The surface this binder covers is a helical face of its target, where acidic side chains alternate with greasy patches. The target is luminal-binding protein 3-like from Viridiplantae, related to the chaperones that help proteins fold in the endoplasmic reticulum; the stretch used here may be only one domain of it. The binder is a nanobody, a single antibody domain that makes contact through three loops, CDR1, CDR2 and CDR3. All structures and outcomes here are computed by a prediction model, not measured, and real binding may differ.

Target sequence: MVKEAEMFAEEDKKIKESINAKNRFENYVYNMKSTINDKDKLADKIESDDKEMMESALKEAMEWLDDNQKAEKEDFDEKLKELEQVCNPIIKKVYDKSGGARSPSESDDDDDNIHEL

Starting nanobody: EVQLVESGGGLVQPGGSLRLSCAASGFPIGLYIIAWFRQAPGKEREGVSGIRPITGTTYYADSVKGRFTISSDNAKNTVYLQMNSLRPEDTAVYYCARAKSIFIKNLDPSDYKYWGKGTLVTVSS

Modelled complex:
Amino acid sequence: MVKEAEMFAEEDKKIKESINAKNRFENYVYNMKSTINDKDKLADKIESDDKEMMESALKEAMEWLDDNQKAEKEDFDEKLKELEQVCNPIIKKVYDKSGGARSPSESDDDDDNIHEL
Amino acid sequence: EVQLVESGGGLVQPGGSLRLSCAASGFPIGLYIIAWFRQAPGKEREGVSGIRPITGTTYYADSVKGRFTISSDNAKNTVYLQMNSLRPEDTAVYYCARAKSIFIKNLDPSDYKYWGKGTLVTVSS
């Protein structure tokens, strides 16, 4: 009786952890889609080839998710790290192009006066 | 539409060199591994080398390590295979292919799609 209740509690914990990891994966994908499509973020700064690559990566991430809805926490976490490894170089390229040598005062969230250069 | 076109095959003597080219169109190279496979008569298609251009990560079959070098030129949307110290057992049709998914990290033919038509390499005295 007690050991069976402990087994069910551990199984419930694993299921909740998997759901939370799945949500983190989904949130990363949607946040990244928003970032590359929002004019207040990177939409106006990302080159078309780089945007195409980001969109392809994010589309494939969602297709993997659709095929792996019942994966374990570790599967989602590993896949998220792999997705970050692919997407981070693209984001870094956009960041380096847009503001590389000068960053003492403000980040790039709202300084349209800088564009006059 | 995604296309891959191989070139640079030919007849060469043992110990010689060839450079294969894989010109990609319909997508910018970067995210997907672009890989070379080969198929000798009577044998199954096998992985030779691959590259993920955006990270520069490369893959080699043990049989070609130290003799073959894969590289990419993103401006030309092209992947190259420099083949040195060629041996008769390197004789095959060489194919260029793109991985099915950005998550592929191997040279298993079943994980690749968008295949070129191949270029013949013959190493013979």

Residues are numbered sequentially along each chain, not by an antibody scheme. In the starting model, the binder's CDR1 places Pro28 against target Asp49 and Glu52, Leu31 against target Met53, Ala57 and Val86, and Tyr32 on target Glu60, with a hydrogen bond. In CDR2, Ile54 meets target Pro89 and Ile90. In CDR3, Ser101 hydrogen-bonds to target Glu60, and Ile102 sits on target Ala57 and Glu60 while its backbone also hydrogen-bonds to Glu60. Phe103 lies among target Ala61, Trp64, Lys79, Glu82 and Leu83, and Lys105 forms a salt bridge with target Glu82.

What happens when the start of CDR1 changes at two neighboring positions, glycine 26 to proline and phenylalanine 27 to aspartate? Both old residues make only slight contact with target Glu52.

Prediction: this candidate ranks far worse than the starting design, which stays the best. The model finds no reliable placement for it, so there are no new contacts to read. Aspartate brings a negative charge near an acidic target residue, which may contribute, but the two substitutions cannot be separated.

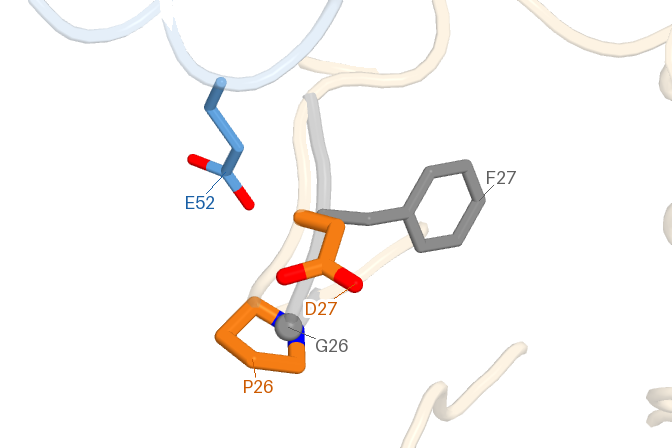
Glycine 26 to proline and phenylalanine 27 to aspartate, laid onto the earlier design's pose, with old side chains gray, new ones orange and target Glu52 blue. Each close-up shows one of several predicted models, with close polar atoms joined by dashes; the description keeps to bonds found in a majority of the models.

Does the same position respond differently to phenylalanine 27 to tyrosine? The old ring only grazes target Glu52.

Prediction: this candidate ranks better and becomes the best design so far. Tyr27 still only grazes Glu52, while the binder's Arg52, in CDR2, now rests on target Val86. Tyrosine keeps the aromatic ring and adds a polar hydroxyl, perhaps a better match for an acidic neighborhood, though the contacts explain little of the gain.

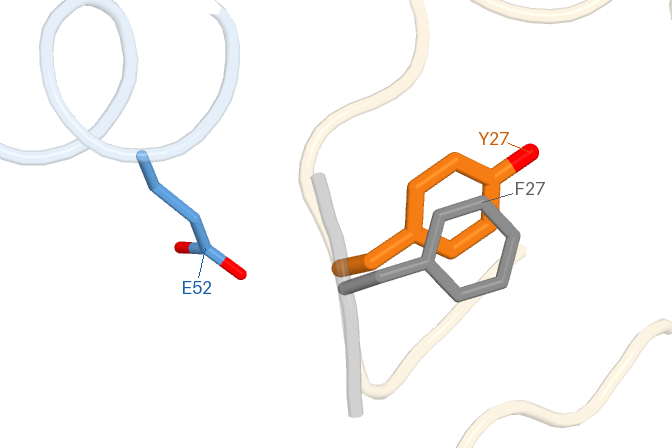
Phenylalanine 27 to tyrosine, with target Glu52 drawn.

How much depends on the proline next door? The substitution is proline 28 to serine, and in the best design so far Pro28 rests against target Asp49.

Prediction: the change is damaging, with computed binding going down by a large margin, and the best design is unchanged. No dependable pose emerges. Serine is smaller and more flexible than proline, so a loss of both surface and loop rigidity is a plausible cause.

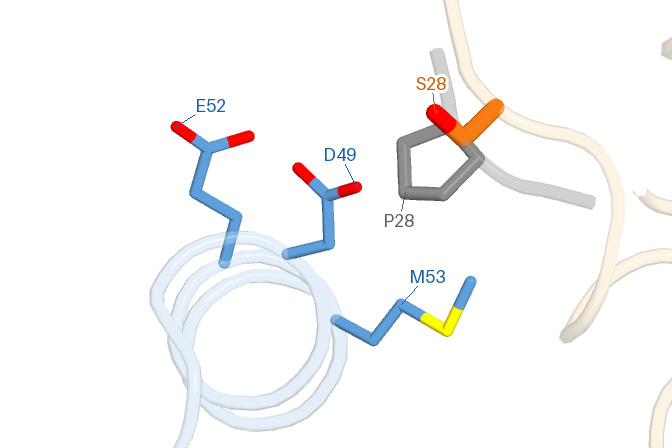
Proline 28 to serine, with target Asp49, Glu52 and Met53 drawn.

Would a bulky ring do at position 28, alongside a reversed charge in CDR3? This candidate combines proline 28 to phenylalanine with lysine 105 to aspartate. Pro28 touches target Asp49, and Lys105 holds its salt bridge to target Glu82.

Prediction: predicted affinity is far lower, and the best design so far keeps its place. The model cannot place this binder with confidence. Aspartate would set like charge against Glu82, a likely penalty, but the pair alone does not show which substitution does the harm.

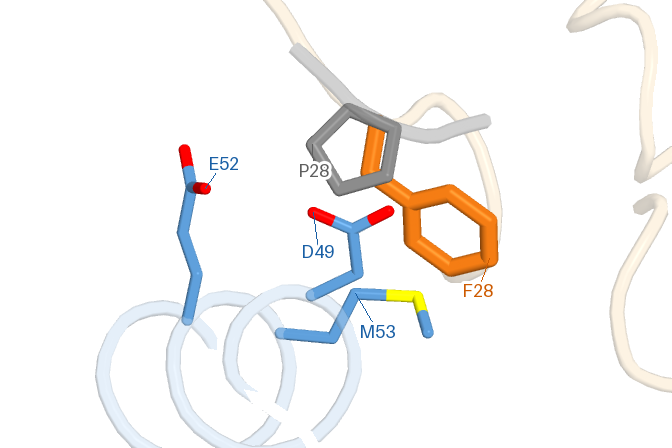
Proline 28 to phenylalanine, from the candidate that also carries lysine 105 to aspartate, laid onto the earlier design's pose, with target Asp49, Glu52 and Met53 drawn.

Can a different ring serve in CDR3? Here phenylalanine 103 to histidine replaces a side chain that sits among target Ala61, Trp64, Lys79 and Glu82.

Prediction: the candidate is far inferior by the score and is not carried forward. Its pose is too uncertain to interpret. Histidine's ring is smaller and more polar than phenylalanine's, so it probably fills this partly greasy site less well.

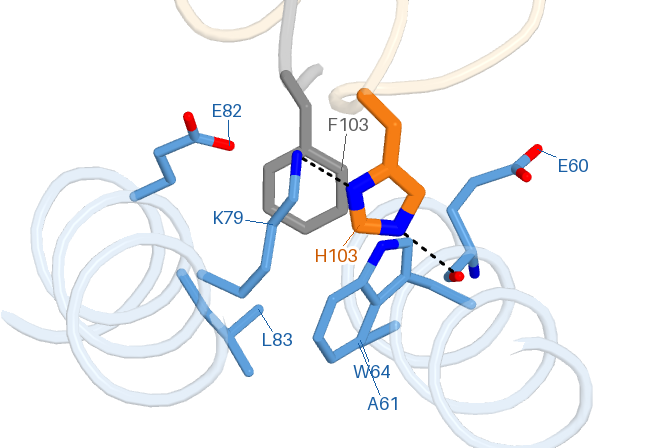
Phenylalanine 103 to histidine, with target Glu60, Ala61, Trp64, Lys79, Glu82 and Leu83 drawn.

Leu31 in CDR1 reaches target Met53, Ser56, Ala57 and Val86. Is there room for an aromatic ring, with leucine 31 to tyrosine?

Prediction: this one is strongly damaging, and the best design so far stands. The binder loses its well-defined placement. Tyrosine is larger and more polar than leucine, which may suit a snug, mostly greasy patch poorly.

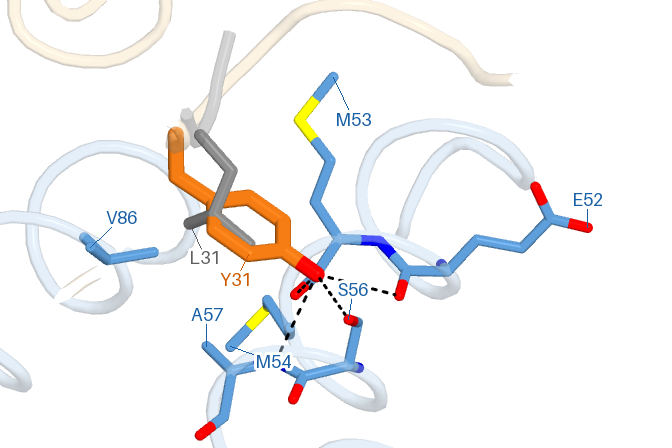
Leucine 31 to tyrosine, with target Glu52, Met53, Met54, Ser56, Ala57 and Val86 drawn.

Can a side chain lose a single carbon without consequence? The substitution is isoleucine 102 to valine, where Ile102 covers target Ala57 and Glu60 and its backbone hydrogen-bonds to Glu60.

Prediction: computed binding drops steeply, and the best design is retained. No pose can be trusted. Valine is just as greasy but slightly smaller, so reduced filling is the simplest guess, though the drop looks large for so small a change.

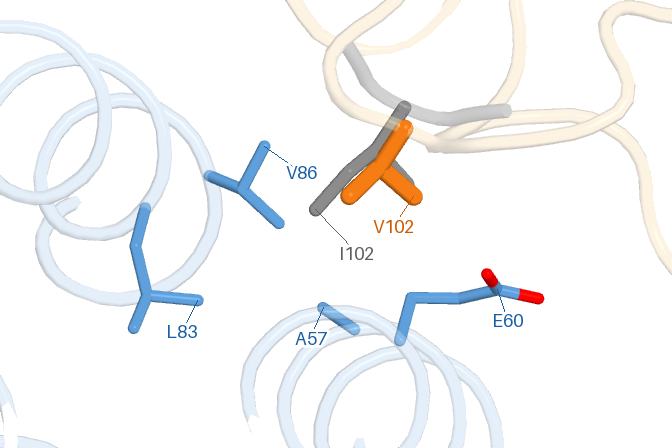
Isoleucine 102 to valine, with target Ala57, Glu60, Leu83 and Val86 drawn.

What does arginine contribute in CDR2? With arginine 52 to asparagine, a long, positively charged side chain resting on target Val86 gives way to a short, neutral one.

Prediction: the candidate ranks far worse and is set aside. The model offers no firm placement. Losing length and charge could matter on an acidic target, but one contact with a valine does not account for a fall this large.

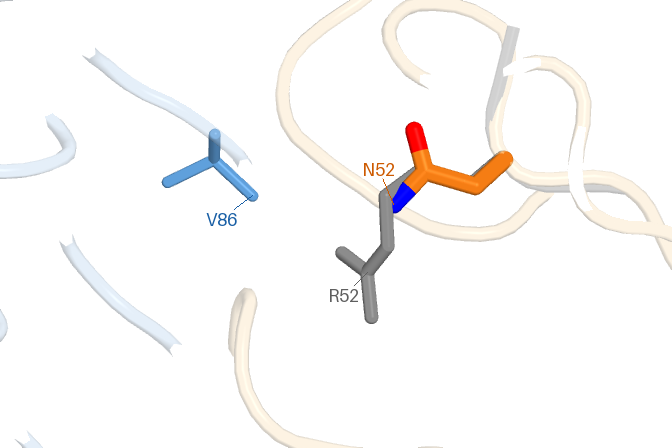
Arginine 52 to asparagine, laid onto the earlier design's pose, with target Val86 drawn.

Two binder residues share target Glu60: Tyr32 packs against it and hydrogen-bonds to it, and Ser101 adds another hydrogen bond. What if both change, tyrosine 32 to isoleucine and serine 101 to proline?

Prediction: predicted affinity is far lower, and the best design so far remains. The interface is no longer confidently modelled. Neither new side chain can hydrogen-bond to Glu60, a likely part of the problem, but the blame cannot be divided between them.

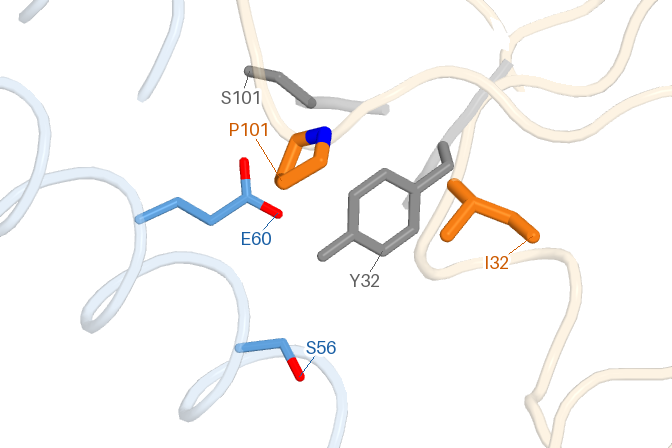
Tyrosine 32 to isoleucine and serine 101 to proline, laid onto the earlier design's pose, with target Ser56 and Glu60 drawn.

Is the serine's hydroxyl needed by itself? Serine 101 to alanine removes it, and with it the side chain's means of hydrogen-bonding to target Glu60.

Prediction: the substitution alone is severely damaging, so the best design does not change. Again the pose is unreliable. Alanine is close to serine in size, which points to the lost polarity beside Glu60 as the probable cause.

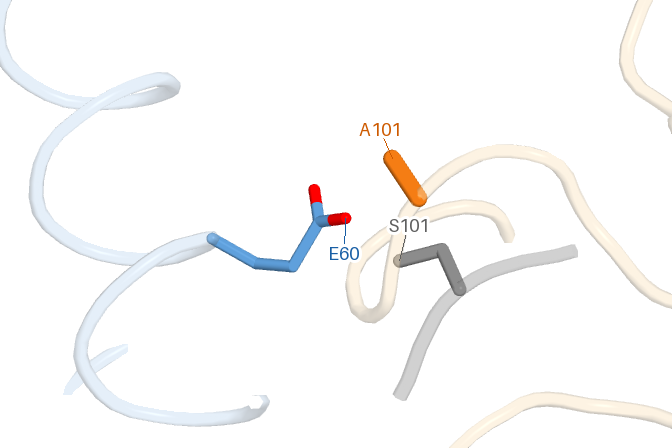
Serine 101 to alanine, with target Glu60 drawn.

Does a lightly used CDR2 position care about one methyl group? The substitution is threonine 55 to serine, and Thr55 makes only faint contact with target Gln85.

Prediction: it is tolerated, ranking about level with the best design so far, which is kept. Ser55 lightly touches target Gln85 and Pro89. Both side chains are small and carry a hydroxyl, so little changes chemically.

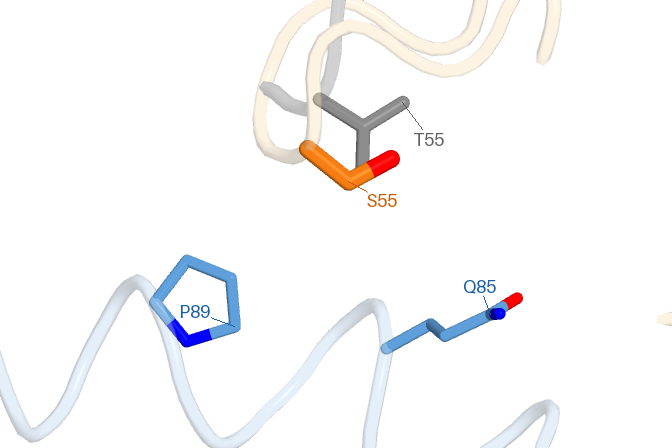
Threonine 55 to serine, with target Gln85 and Pro89 drawn.

What does proline 28 to phenylalanine do with Lys105 left intact? Pro28 again starts out against target Asp49.

Prediction: this single substitution ranks far worse, and the best design holds. It too lacks a credible pose. The large ring is therefore enough to cause a collapse in the model, leaving the separate effect of lysine 105 to aspartate unknown. Serine and phenylalanine differ greatly in size, so what both lack, proline's rigid ring, is a reasonable suspect.

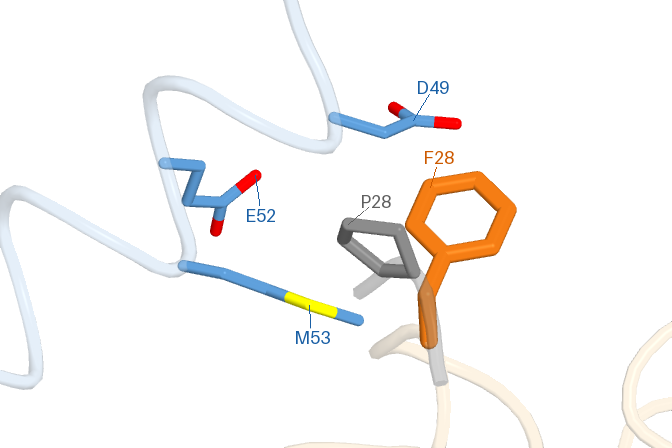
Proline 28 to phenylalanine on its own, with target Asp49, Glu52 and Met53 drawn.

Can bulk move along CDR1? This candidate joins glycine 30 to tryptophan with leucine 31 to valine. Gly30 scarcely meets target Met53, while Leu31 covers Met53, Ser56, Ala57 and Val86.

Prediction: it is inferior by the score, though not drastically, and is not adopted. Trp30 now covers target Met53, but Val31 keeps only Met53 and Val86. Elsewhere, Tyr32 gains a hydrogen bond to target Ser56, while Ser101 loses its own to Glu60. The smaller valine and the lost hydrogen bond may outweigh the added aromatic surface, but the two substitutions remain entangled.

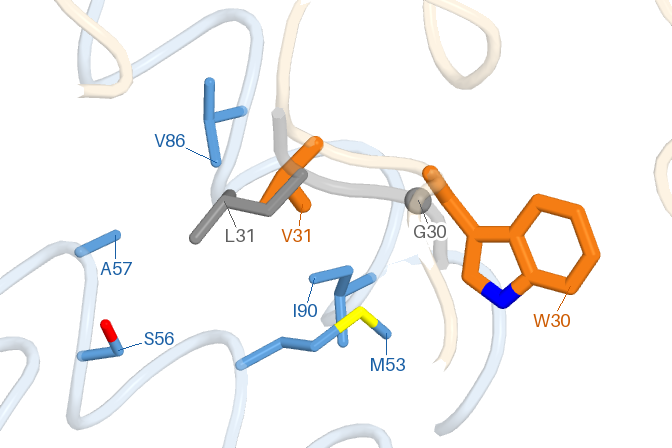
Glycine 30 to tryptophan and leucine 31 to valine, with target Met53, Ser56, Ala57, Val86 and Ile90 drawn.

What if position 102 grows instead? Isoleucine 102 to phenylalanine replaces a side chain lying on target Ala57 and Glu60, with a backbone hydrogen bond to Glu60.

Prediction: the substitution is advantageous, and this candidate becomes the best design so far. Phe102 reaches target Ala57, Glu82, Leu83 and Val86, and the backbone hydrogen bond to Glu60 survives. The broader greasy ring probably covers more of this patch, even though Arg52 gives up its contact with Val86 and Ile54 its contact with Pro89.

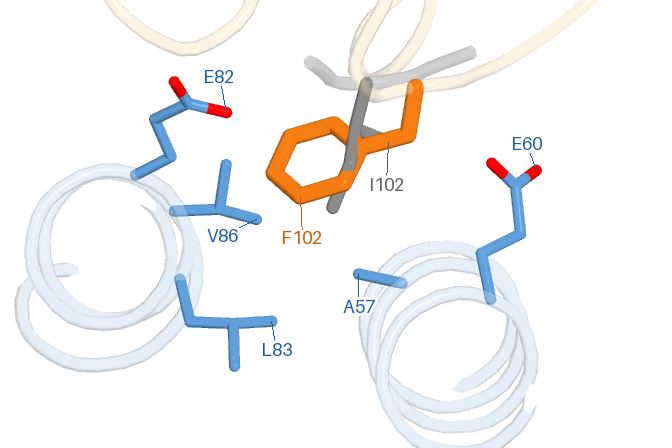
Isoleucine 102 to phenylalanine, with target Ala57, Glu60, Glu82, Leu83 and Val86 drawn.

Could a positive charge help in CDR2? Isoleucine 54 to arginine alters a residue that now touches target Met53, Val86 and Ile90.

Prediction: computed binding goes down, and the best design so far is kept. Arg54 gains a salt bridge with target Asp50 and still touches Met53 and Ile90, but it loses Val86 and lies close to target Lys93. That like charge, along with the lost greasy contact, may cancel the benefit of the salt bridge.

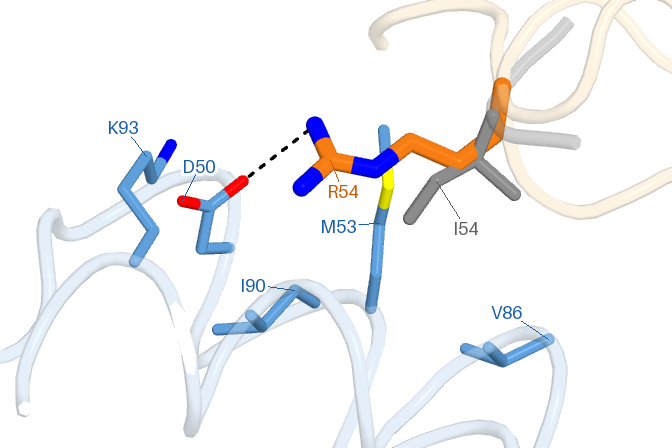
Isoleucine 54 to arginine, with target Asp50, Met53, Val86, Ile90 and Lys93 drawn.

How do two aromatic exchanges fare together, tyrosine 32 to tryptophan and phenylalanine 103 to tyrosine? Tyr32 packs against and hydrogen-bonds to target Glu60, while Phe103 meets target Ala61, Trp64, Lys79 and Glu82.

Prediction: the pair ranks better and becomes the best design so far. Trp32 adds target Ser56 and keeps its hydrogen bond to Glu60. Tyr103 no longer meets Trp64, but its side chain hydrogen-bonds to the backbone of target Lys79. Larger aromatic surface and an added hydroxyl plausibly help, though the gain belongs to the pair.

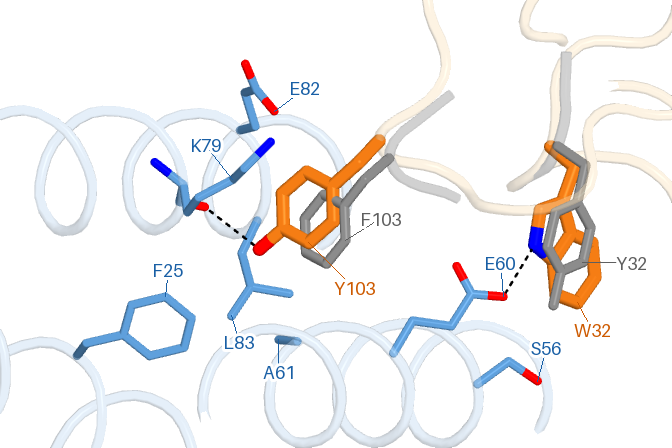
Tyrosine 32 to tryptophan and phenylalanine 103 to tyrosine, with target Phe25, Ser56, Glu60, Ala61, Lys79, Glu82 and Leu83 drawn.

Can flexible or branched greasy side chains take over, with arginine 52 to isoleucine and phenylalanine 102 to methionine? Arg52 now only brushes target Val86, whereas Phe102 covers target Ala57, Glu60, Leu83 and Val86, with its backbone hydrogen-bonded to Glu60.

Prediction: the combination is highly damaging, and the best design so far stays in place. No confident arrangement is left to inspect. Methionine lacks the aromatic ring that suits position 102, a possible cause, but the loss of arginine's charge is mixed in with it.

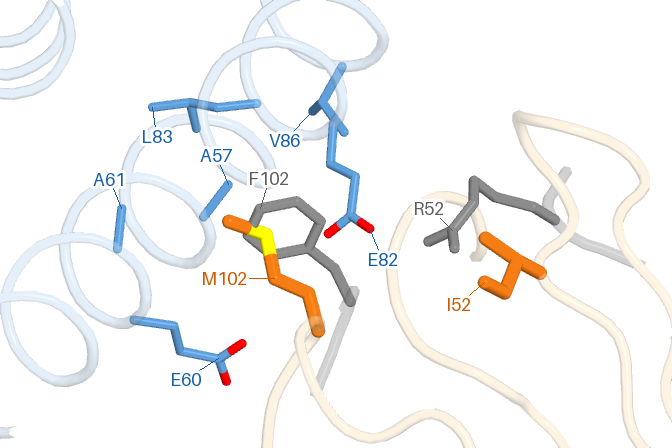
Arginine 52 to isoleucine and phenylalanine 102 to methionine, with target Ala57, Glu60, Ala61, Glu82, Leu83 and Val86 drawn.

The best design overall carries Tyr27, Trp32, Phe102 and Tyr103, and it ranks far better than the starting nanobody, with a confidently modelled interface.

Best design: EVQLVESGGGLVQPGGSLRLSCAASGYPIGLWIIAWFRQAPGKEREGVSGIRPITGTTYYADSVKGRFTISSDNAKNTVYLQMNSLRPEDTAVYYCARAKSFYIKNLDPSDYKYWGKGTLVTVSS

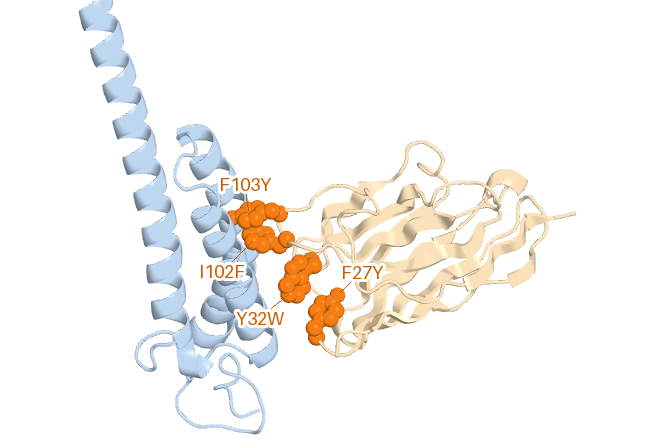
The whole complex, with the target pale blue, the binder pale orange and the side chains that differ from the start shown as orange spheres.

What does this target want from a binder? The predictions favor a greasy, well-fitted center ringed by polar contacts. At binder position 102, a large aromatic side chain is favored over target Ala57, Leu83 and Val86; valine fares badly, and so does methionine when paired with a change at 52. Leucine suits position 31, where tyrosine is damaging and valine is doubtful, having been seen only beside Trp30. Isoleucine at 54 is preferred to arginine near target Ile90 and Lys93.

Around target Glu60, the predictions favor hydrogen-bonding side chains: serine at 101, and tryptophan at 32 as part of a successful pair. Tyrosine at 103 belongs to that same pair, and histidine there is damaging. Proline at 28 looks hard to replace, and tyrosine at 27 is a gain. Arginine at 52 is worth keeping, although its contacts do not show why, while position 55 accepts threonine or serine. Lys105 faces target Glu82 with a fitting charge, but its importance is never isolated. The changes to avoid are trimming the greasy center, removing polar groups beside Glu60, and adding negative charge near the target's acidic residues, though this last caution rests on combined substitutions and general chemistry.